# Reading a minibinder's interface with a rhodanese domain

The target, from a rhodanese domain-containing protein of an Actinomycetota bacterium: MDIEFNKGRIDKDELKQAIEEKEVKVVEVMPASEYENGHIKSALNIEPSKIKDLAPKLLKKDDNIVVYCKDLTCLQSPFLVRWLRERGYKKVLDYEEGKADWKAAGYPMDYGKQP

The starting minibinder, 80 residues long: QRRLERLRDRMLALLRRDFAAGRVPDPREIAIAALGDVDPDSAEVRRYANILQQFLNLHPLSADSPEEFEAALSFLLGYR

The two are predicted to dock like this:
């Protein structure tokens, strides 16, 4: 699929396809307990309080990155997108509708601590 | 907007006061005080208390500079 990073956003169907084609790194920006209780299949976790420490360790500047959090009320994902773009990560999208939208669609999820 | 800038400035002052006093900021109390003349049980108070809580969750990022601290709050207040 063609990923349009200029849009700044990606919906659940585009994200599902991008994951299946192994085209993106997916990041949940929520507390580890929320991640462990269910996250988008293949997602990494960056806790909001640890963005500065973990983002450079988990993400490369040329990665295709999708960030999400809980739902539309969660501002952590648009914040992390902005934070990354300011620091030279050019290929970053926000899945704004977040984990709630993914779960409601019955799309693939994983559980437990990240590898 | 001038209203959001005044709101931001009031919130920053209250946060800095609590930090200087060694107190843990209370998002609801700060939202009520910063909004002024507001129903404390209103949706508006809940909205800004939630924004402040999310800002506090990101608090360690703002330790890099005072400018980044202010910019983070400005971004969250103006988003959506």
């Amino acid at each position: 699929m063609d990923i349009e990073f200029n849009k700044g956003r990606i919906d659940k169907d585009e994200l599902k396809q991008a994951i299946e084609e192994k085209e993106v790194k997916v990041v949940e920006v929520m507390p580890a307990s929320e991640y462990e209780n269910g996250h988008i299949k293949s997602a990494l976790n960056i806790e909001p309080s640890k963005i500065k420490d973990l983002a450079p360790k988990l993400l490369k500047k040329d990665d295709n990155i999708v960030v999400y959090c809980k739902d539309l009320t969660c501002l952590q994902s648009p914040f992390l997108v902005r934070w990354l773009r300011e620091r030279g990560y050019k290929k970053v999208l926000d899945y704004e509708e977040g984990k709630a939208d993914w779960k409601a669609a019955g799309y693939p999820m994983d559980y437990g601590k990240q590898p | 907007q001038r209203r959001l800038e005044r709101l931001r400035d009031r919130m920053l002052a209250l946060l800095r006061r609590d930090f200087a006093a060694g107190r843990v900021p209370d998002p609801r109390e700060i939202a009520i005080a910063a909004l002024g003349d507001v129903d404390p049980d209103s949706a508006e108070v809940r909205r800004y208390a939630n924004i402040l809580q999310q800002f506090l969750n990101l608090h360690p990022l703002s330790a890099d500079s005072p400018e980044e601290f202010e910019a983070a709050l400005s971004f969250l207040l103006g988003y959506r």

The site centres on a hydrophobic, helical patch of the target formed by Leu75, Pro78 and Phe79, with Thr73, Gln76, Arg82 and Glu96 as polar neighbours. The binder meets it mainly with helices 3 and 4.

All structures and binding effects here are predicted rather than measured. Each mutant is built on the running best, initially the starting design, and compared with it.

## P60Q and E68F

What happens with P60Q in helix 3 and E68F in helix 4?

Result: The pair is predicted to impair binding severely and is dropped. Binder Pro60 only grazes target Ser49, while binder Glu68 forms a salt bridge with target Arg87. Phenylalanine cannot keep that bridge, a possible cost, but the mutant has no reliable pose to inspect.

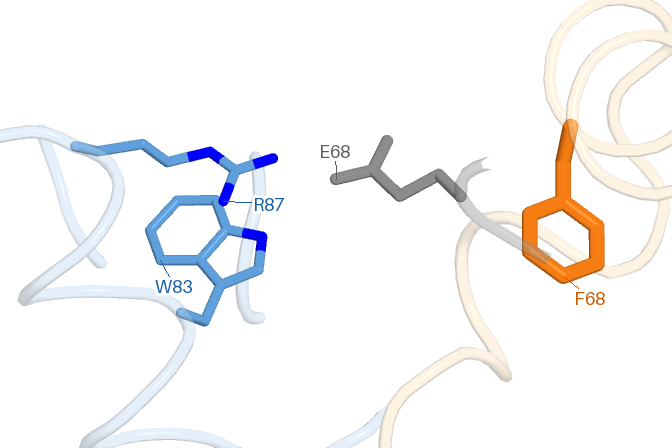
E68F overlaid on the earlier pose near target Trp83 and Arg87, with the old side chain gray, the new one orange and target residues blue. These views use one predicted model apiece and draw its polar contacts as dashes; a bond that most other predictions lack is treated as absent in the text.

## I51M

How does I51M, a conservative swap in helix 3, fare?

Result: It is predicted to impair binding greatly, so Ile51 stays. That residue merely brushes target Leu75, yet with methionine the binder cannot be placed confidently. So light a contact does not explain the loss.

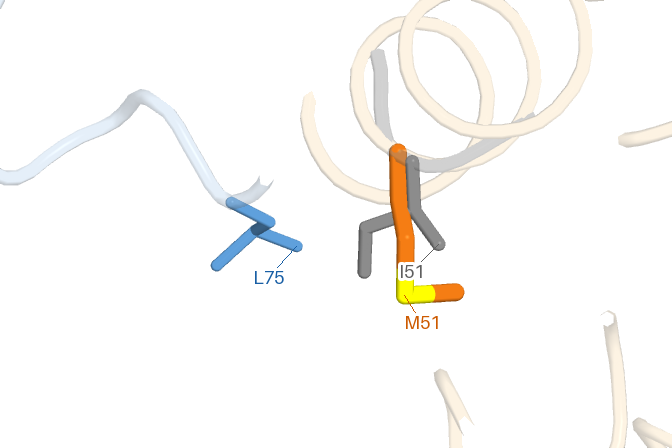
I51M overlaid on the earlier pose beside target Leu75.

## Y79R

What does Y79R do by putting a positive charge in helix 4?

Result: This swap is predicted to impair binding sharply and is discarded. Binder Tyr79 lies against target Leu75 and Pro78 and hydrogen-bonds to Glu96. Arginine could in principle pair with that glutamate, but no dependable pose emerges, suggesting that the ring's packing matters.

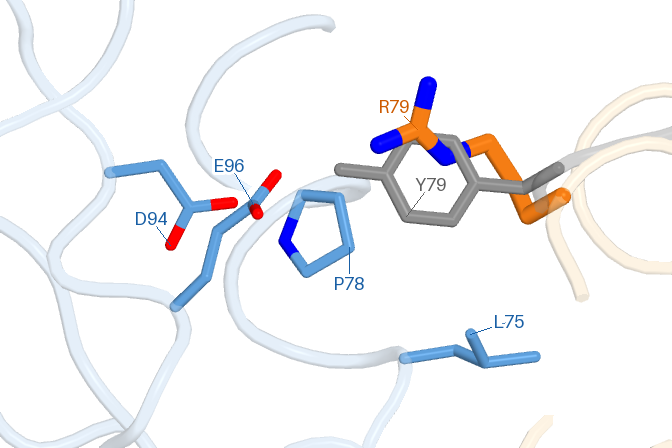
Y79R with target Leu75, Pro78, Asp94 and Glu96.

## A71G

What follows when A71G removes a methyl group from helix 4?

Result: A large loss of binding is predicted, and Ala71 stays. It scarcely reaches target Arg82, yet the mutant's placement becomes uncertain. Glycine's flexibility may destabilize the helix.

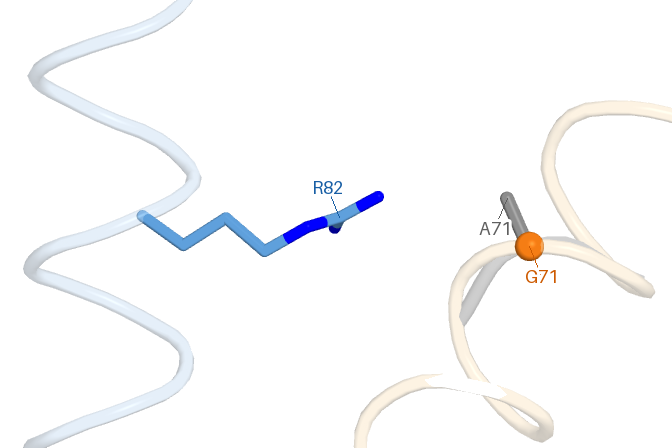
A71G overlaid on the earlier pose near target Arg82.

## N50R, L58M and P60T

How does helix 3 take N50R, L58M and P60T together?

Result: The set is predicted to impair binding heavily and is rejected. Binder Leu58 nestles against target Pro48, Gln76 and Phe79, whereas Asn50 and Pro60 only skim target Thr73 and Ser49, respectively. Replacing the leucine is a natural suspect, but no swap is isolated and no trustworthy complex results.

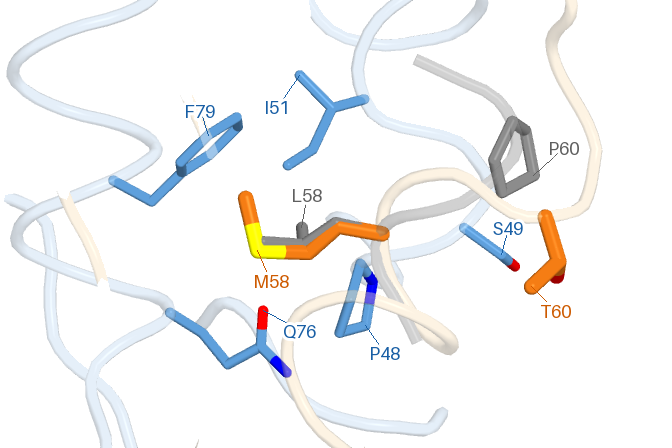
L58M and P60T overlaid on the earlier pose with target Pro48, Ser49, Ile51, Gln76 and Phe79.

## P60A, A71R and Y79G

What about P60A in helix 3, with A71R and Y79G in helix 4?

Result: Predicted binding falls steeply, and none is kept. The mutant has no convincing pose. Glycine offers neither Tyr79's ring nor its hydrogen bond to target Glu96, though the swaps at the lightly touching positions may also contribute.

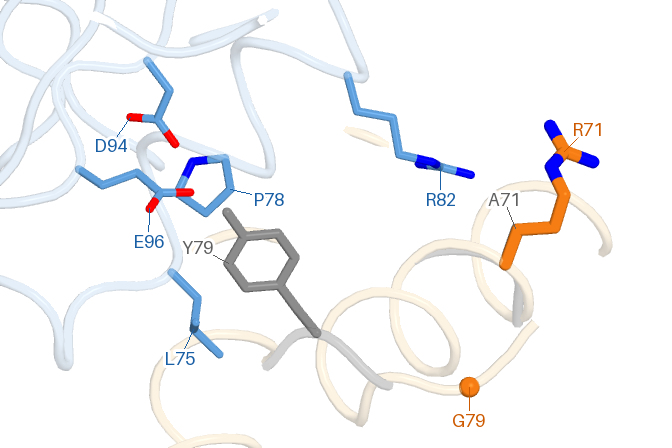
Y79G and A71R overlaid on the earlier pose with target Leu75, Pro78, Arg82, Asp94 and Glu96.

## Q54N, A72K and L76I

Where do Q54N in helix 3 and A72K and L76I in helix 4 lead?

Result: They are predicted to impair binding severely and are set aside. Binder Gln54 hydrogen-bonds to the backbone of target Thr73 and Leu75. Binder Ala72 and Leu76 both meet target Phe79, the leucine also reaching Leu75. Asparagine may be too short, or lysine too long and charged, but the mutant's pose is too uncertain to tell.

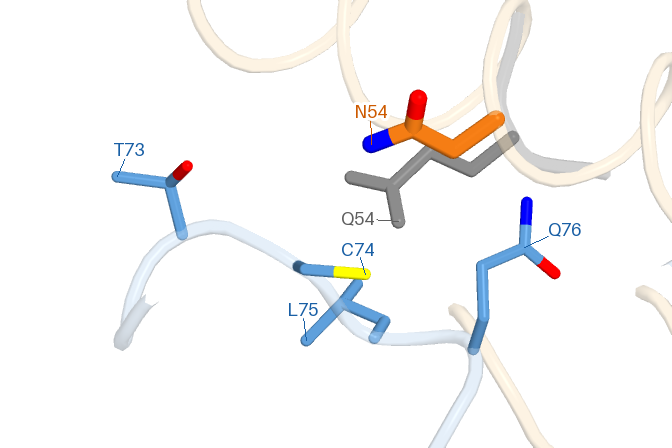
Q54N overlaid on the earlier pose with target Thr73, Cys74, Leu75 and Gln76.

## L58S, F75M and R80I

What would you expect from L58S in helix 3, F75M in helix 4 and R80I at the C-terminus?

Result: Binding is predicted to suffer greatly, so the running best stands. The swaps replace Leu58 with a small polar residue, remove the ring resting on target Pro78, Phe79 and Arg82, and erase the charge paired with target Glu96. Any of these could explain why no credible pose remains.

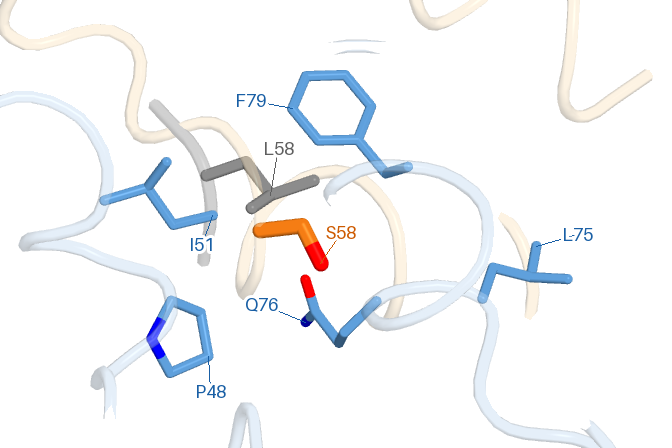
L58S overlaid on the earlier pose with target Pro48, Ile51, Leu75, Gln76 and Phe79.

## L58N, L61M and A72I

How do L58N and L61M in helix 3 combine with A72I in helix 4?

Result: This mutant is predicted to impair binding drastically and is dropped. Its placement is unreliable. Binder Leu61 has no stable contact to lose, but Leu58 and Ala72 both touch target Phe79, where a polar amide or extra bulk may fit poorly.

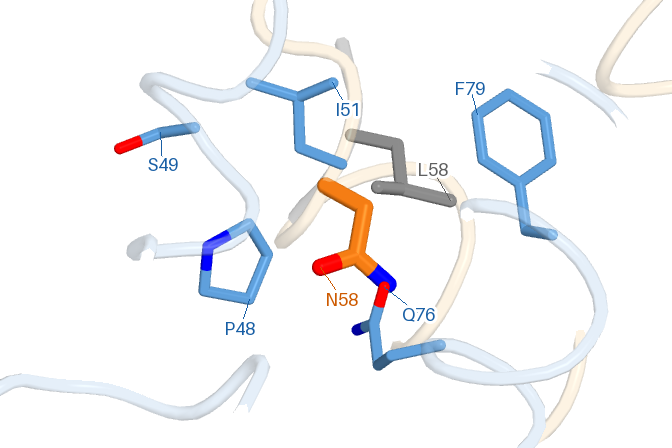
L58N overlaid on the earlier pose with target Pro48, Ser49, Ile51, Gln76 and Phe79.

## P60Q and R80F

What if P60Q in helix 3 accompanies R80F at the C-terminus?

Result: The pair is predicted to impair binding and is not kept. Binder Phe80 settles against target Thr73 and Leu75, and binder Ile51 now packs against that leucine too, while Gln60 makes no lasting contact. The new packing may not repay the lost salt bridge to target Glu96, although R80F is not tested alone.

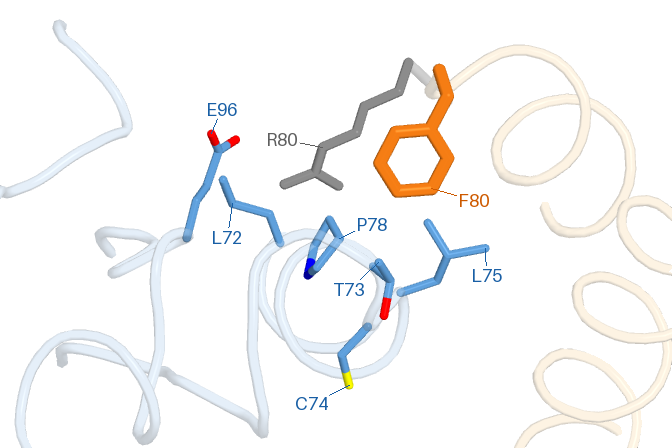
R80F with target Leu72, Thr73, Cys74, Leu75, Pro78 and Glu96.

## L52F, H59R and G78D

What comes of L52F and H59R in helix 3, plus G78D in helix 4?

Result: Together they are predicted to improve binding, giving a new running best. None holds a steady target contact before or after, though binder Gln54 shifts its packing from target Leu75 to Gln76. The swaps may act through the fold, perhaps by steadying a helix, but the contacts single out no cause.

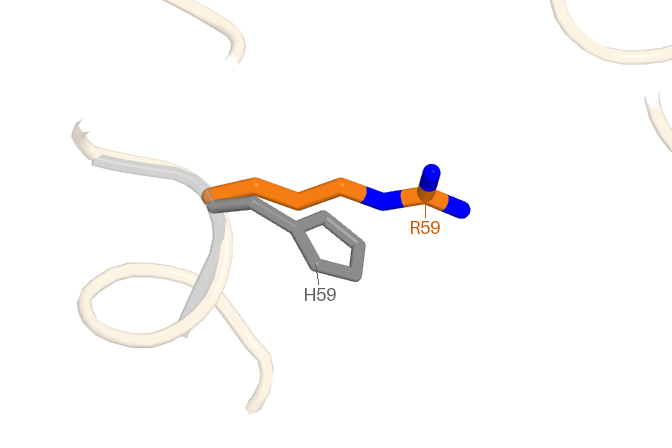
H59R, with no target residue close enough to draw.

## N50S and S62F

How does the design respond to N50S in helix 3 and S62F in the following loop?

Result: Binding is predicted to improve, and both swaps join the running best. Where Ser62 had no stable contact, binder Phe62 now meets target Phe79. Ser50 gives up the hydrogen bond that Asn50 had by now formed with the backbone of target Thr73. Binder Leu58 trades target Pro48 for Leu80, and binder Leu61 loses its hold on target Lys52 and Phe79. Aromatic packing plausibly outweighs these losses, but neither swap can be credited alone.

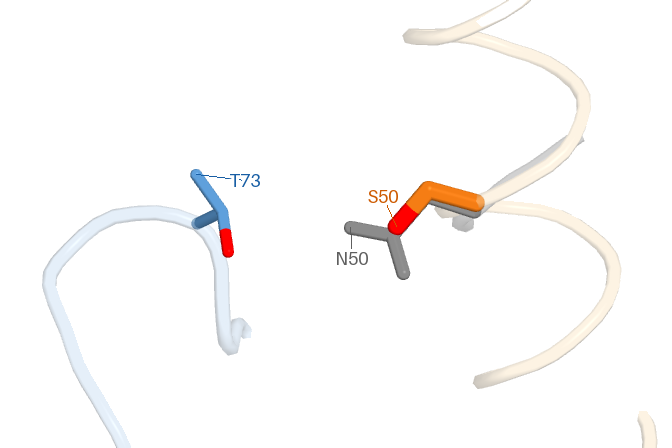
N50S beside target Thr73.

## Q54L and Y79M

What is the effect of two hydrophobic swaps, Q54L in helix 3 and Y79M in helix 4?

Result: They are predicted to impair binding greatly and are discarded. Binder Leu54 touches target Leu75 and Gln76, and Met79 touches target Leu75 and Pro78, but the old hydrogen bonds to the target's backbone and Glu96 vanish. Binder Leu58 exchanges target Gln76 and Leu80 for Pro48, and binder Phe75 loses target Pro78. Nonpolar contact apparently cannot replace these polar anchors.

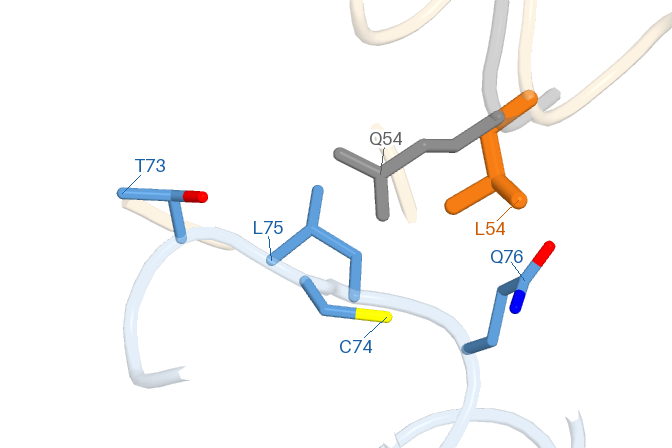
Q54L with target Thr73, Cys74, Leu75 and Gln76.

## F75I

What happens when F75I exchanges a ring for a branched chain in helix 4?

Result: The swap is predicted to impair binding, so Phe75 stays. Isoleucine keeps target Phe79 and Arg82 but misses Pro78. Binder Tyr79 gains contacts with target Phe79 and the Pro78 backbone, while binder Gln54 loses those with target Cys74 and Gln76. The broader ring probably spans this patch better.

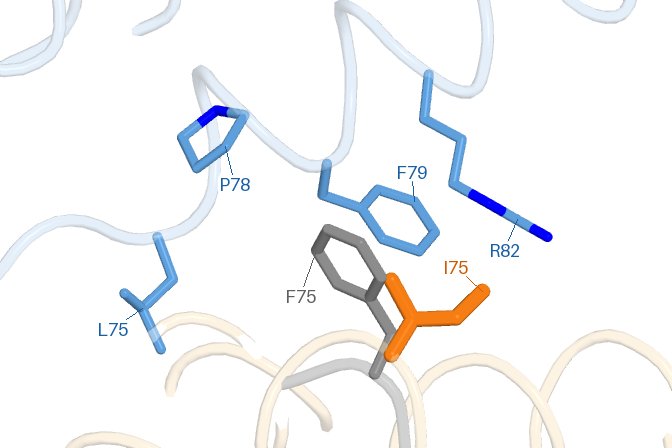
F75I with target Leu75, Pro78, Phe79 and Arg82.

## F69E

And F69E, which replaces a ring in helix 4 with an acid?

Result: This swap is predicted to improve binding and is carried forward. Neither residue steadily touches the target, so the contacts leave the gain unexplained.

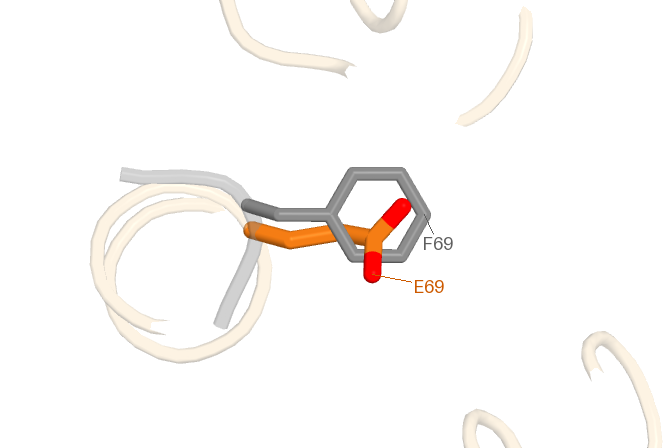
F69E, with no target residue near enough to show.

## L15M and Q53E

What do L15M in helix 1 and Q53E in helix 3 do?

Result: Predicted binding is essentially unchanged, and the running best stands. Neither position engages the target consistently, before or after.

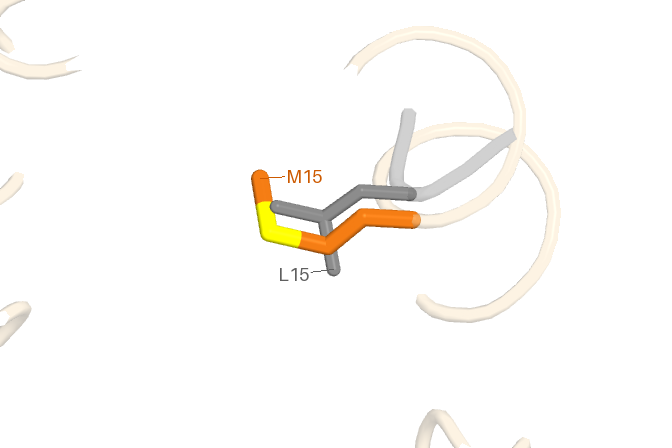
L15M, with no target residue within drawing range.

## The overall best

The best design carries N50S, L52F, H59R, S62F, F69E and G78D. It is predicted to bind far better than the start, with a confidently modelled interface.

Its sequence: QRRLERLRDRMLALLRRDFAAGRVPDPREIAIAALGDVDPDSAEVRRYASIFQQFLNLRPLFADSPEEEEAALSFLLDYR

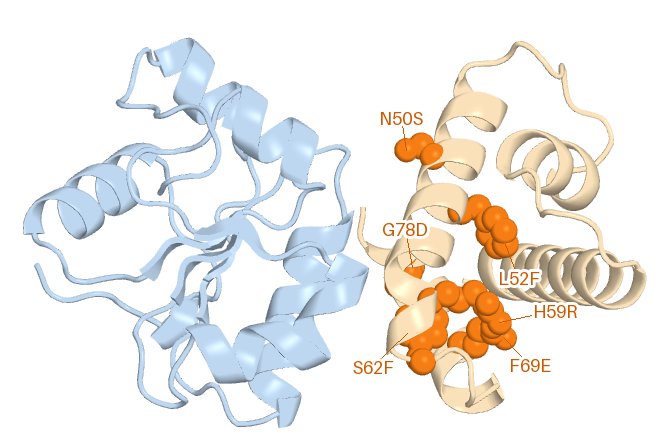
The final complex, with the target pale blue, the binder pale orange and side chains that differ from the start as orange spheres.

## What does this target want from a binder?

The predictions favor hydrophobic cover around target Phe79, supplied by binder Leu58, Phe62, a small Ala72 and Phe75, whose ring outperforms isoleucine. Binder Leu76 extends the cover to target Leu75, and binder Leu61 to target Ile51 and Trp83.

They also favor polar anchors beside that patch. Binder Gln54 hydrogen-bonds to the backbone of target Thr73 and Leu75, and binder Asn57 to target Gln76. Binder Tyr79 and Arg80 combine packing with a hydroxyl and a positive charge for target Glu96.

The predictions argue against arginine at binder position 79, methionine at 51 and glycine at 71. Less directly, since those swaps come in groups, they discourage polar residues at 58 and hydrophobic replacements for the anchors. Positions without steady target contact, such as 69, are worth varying while the anchors stay in place.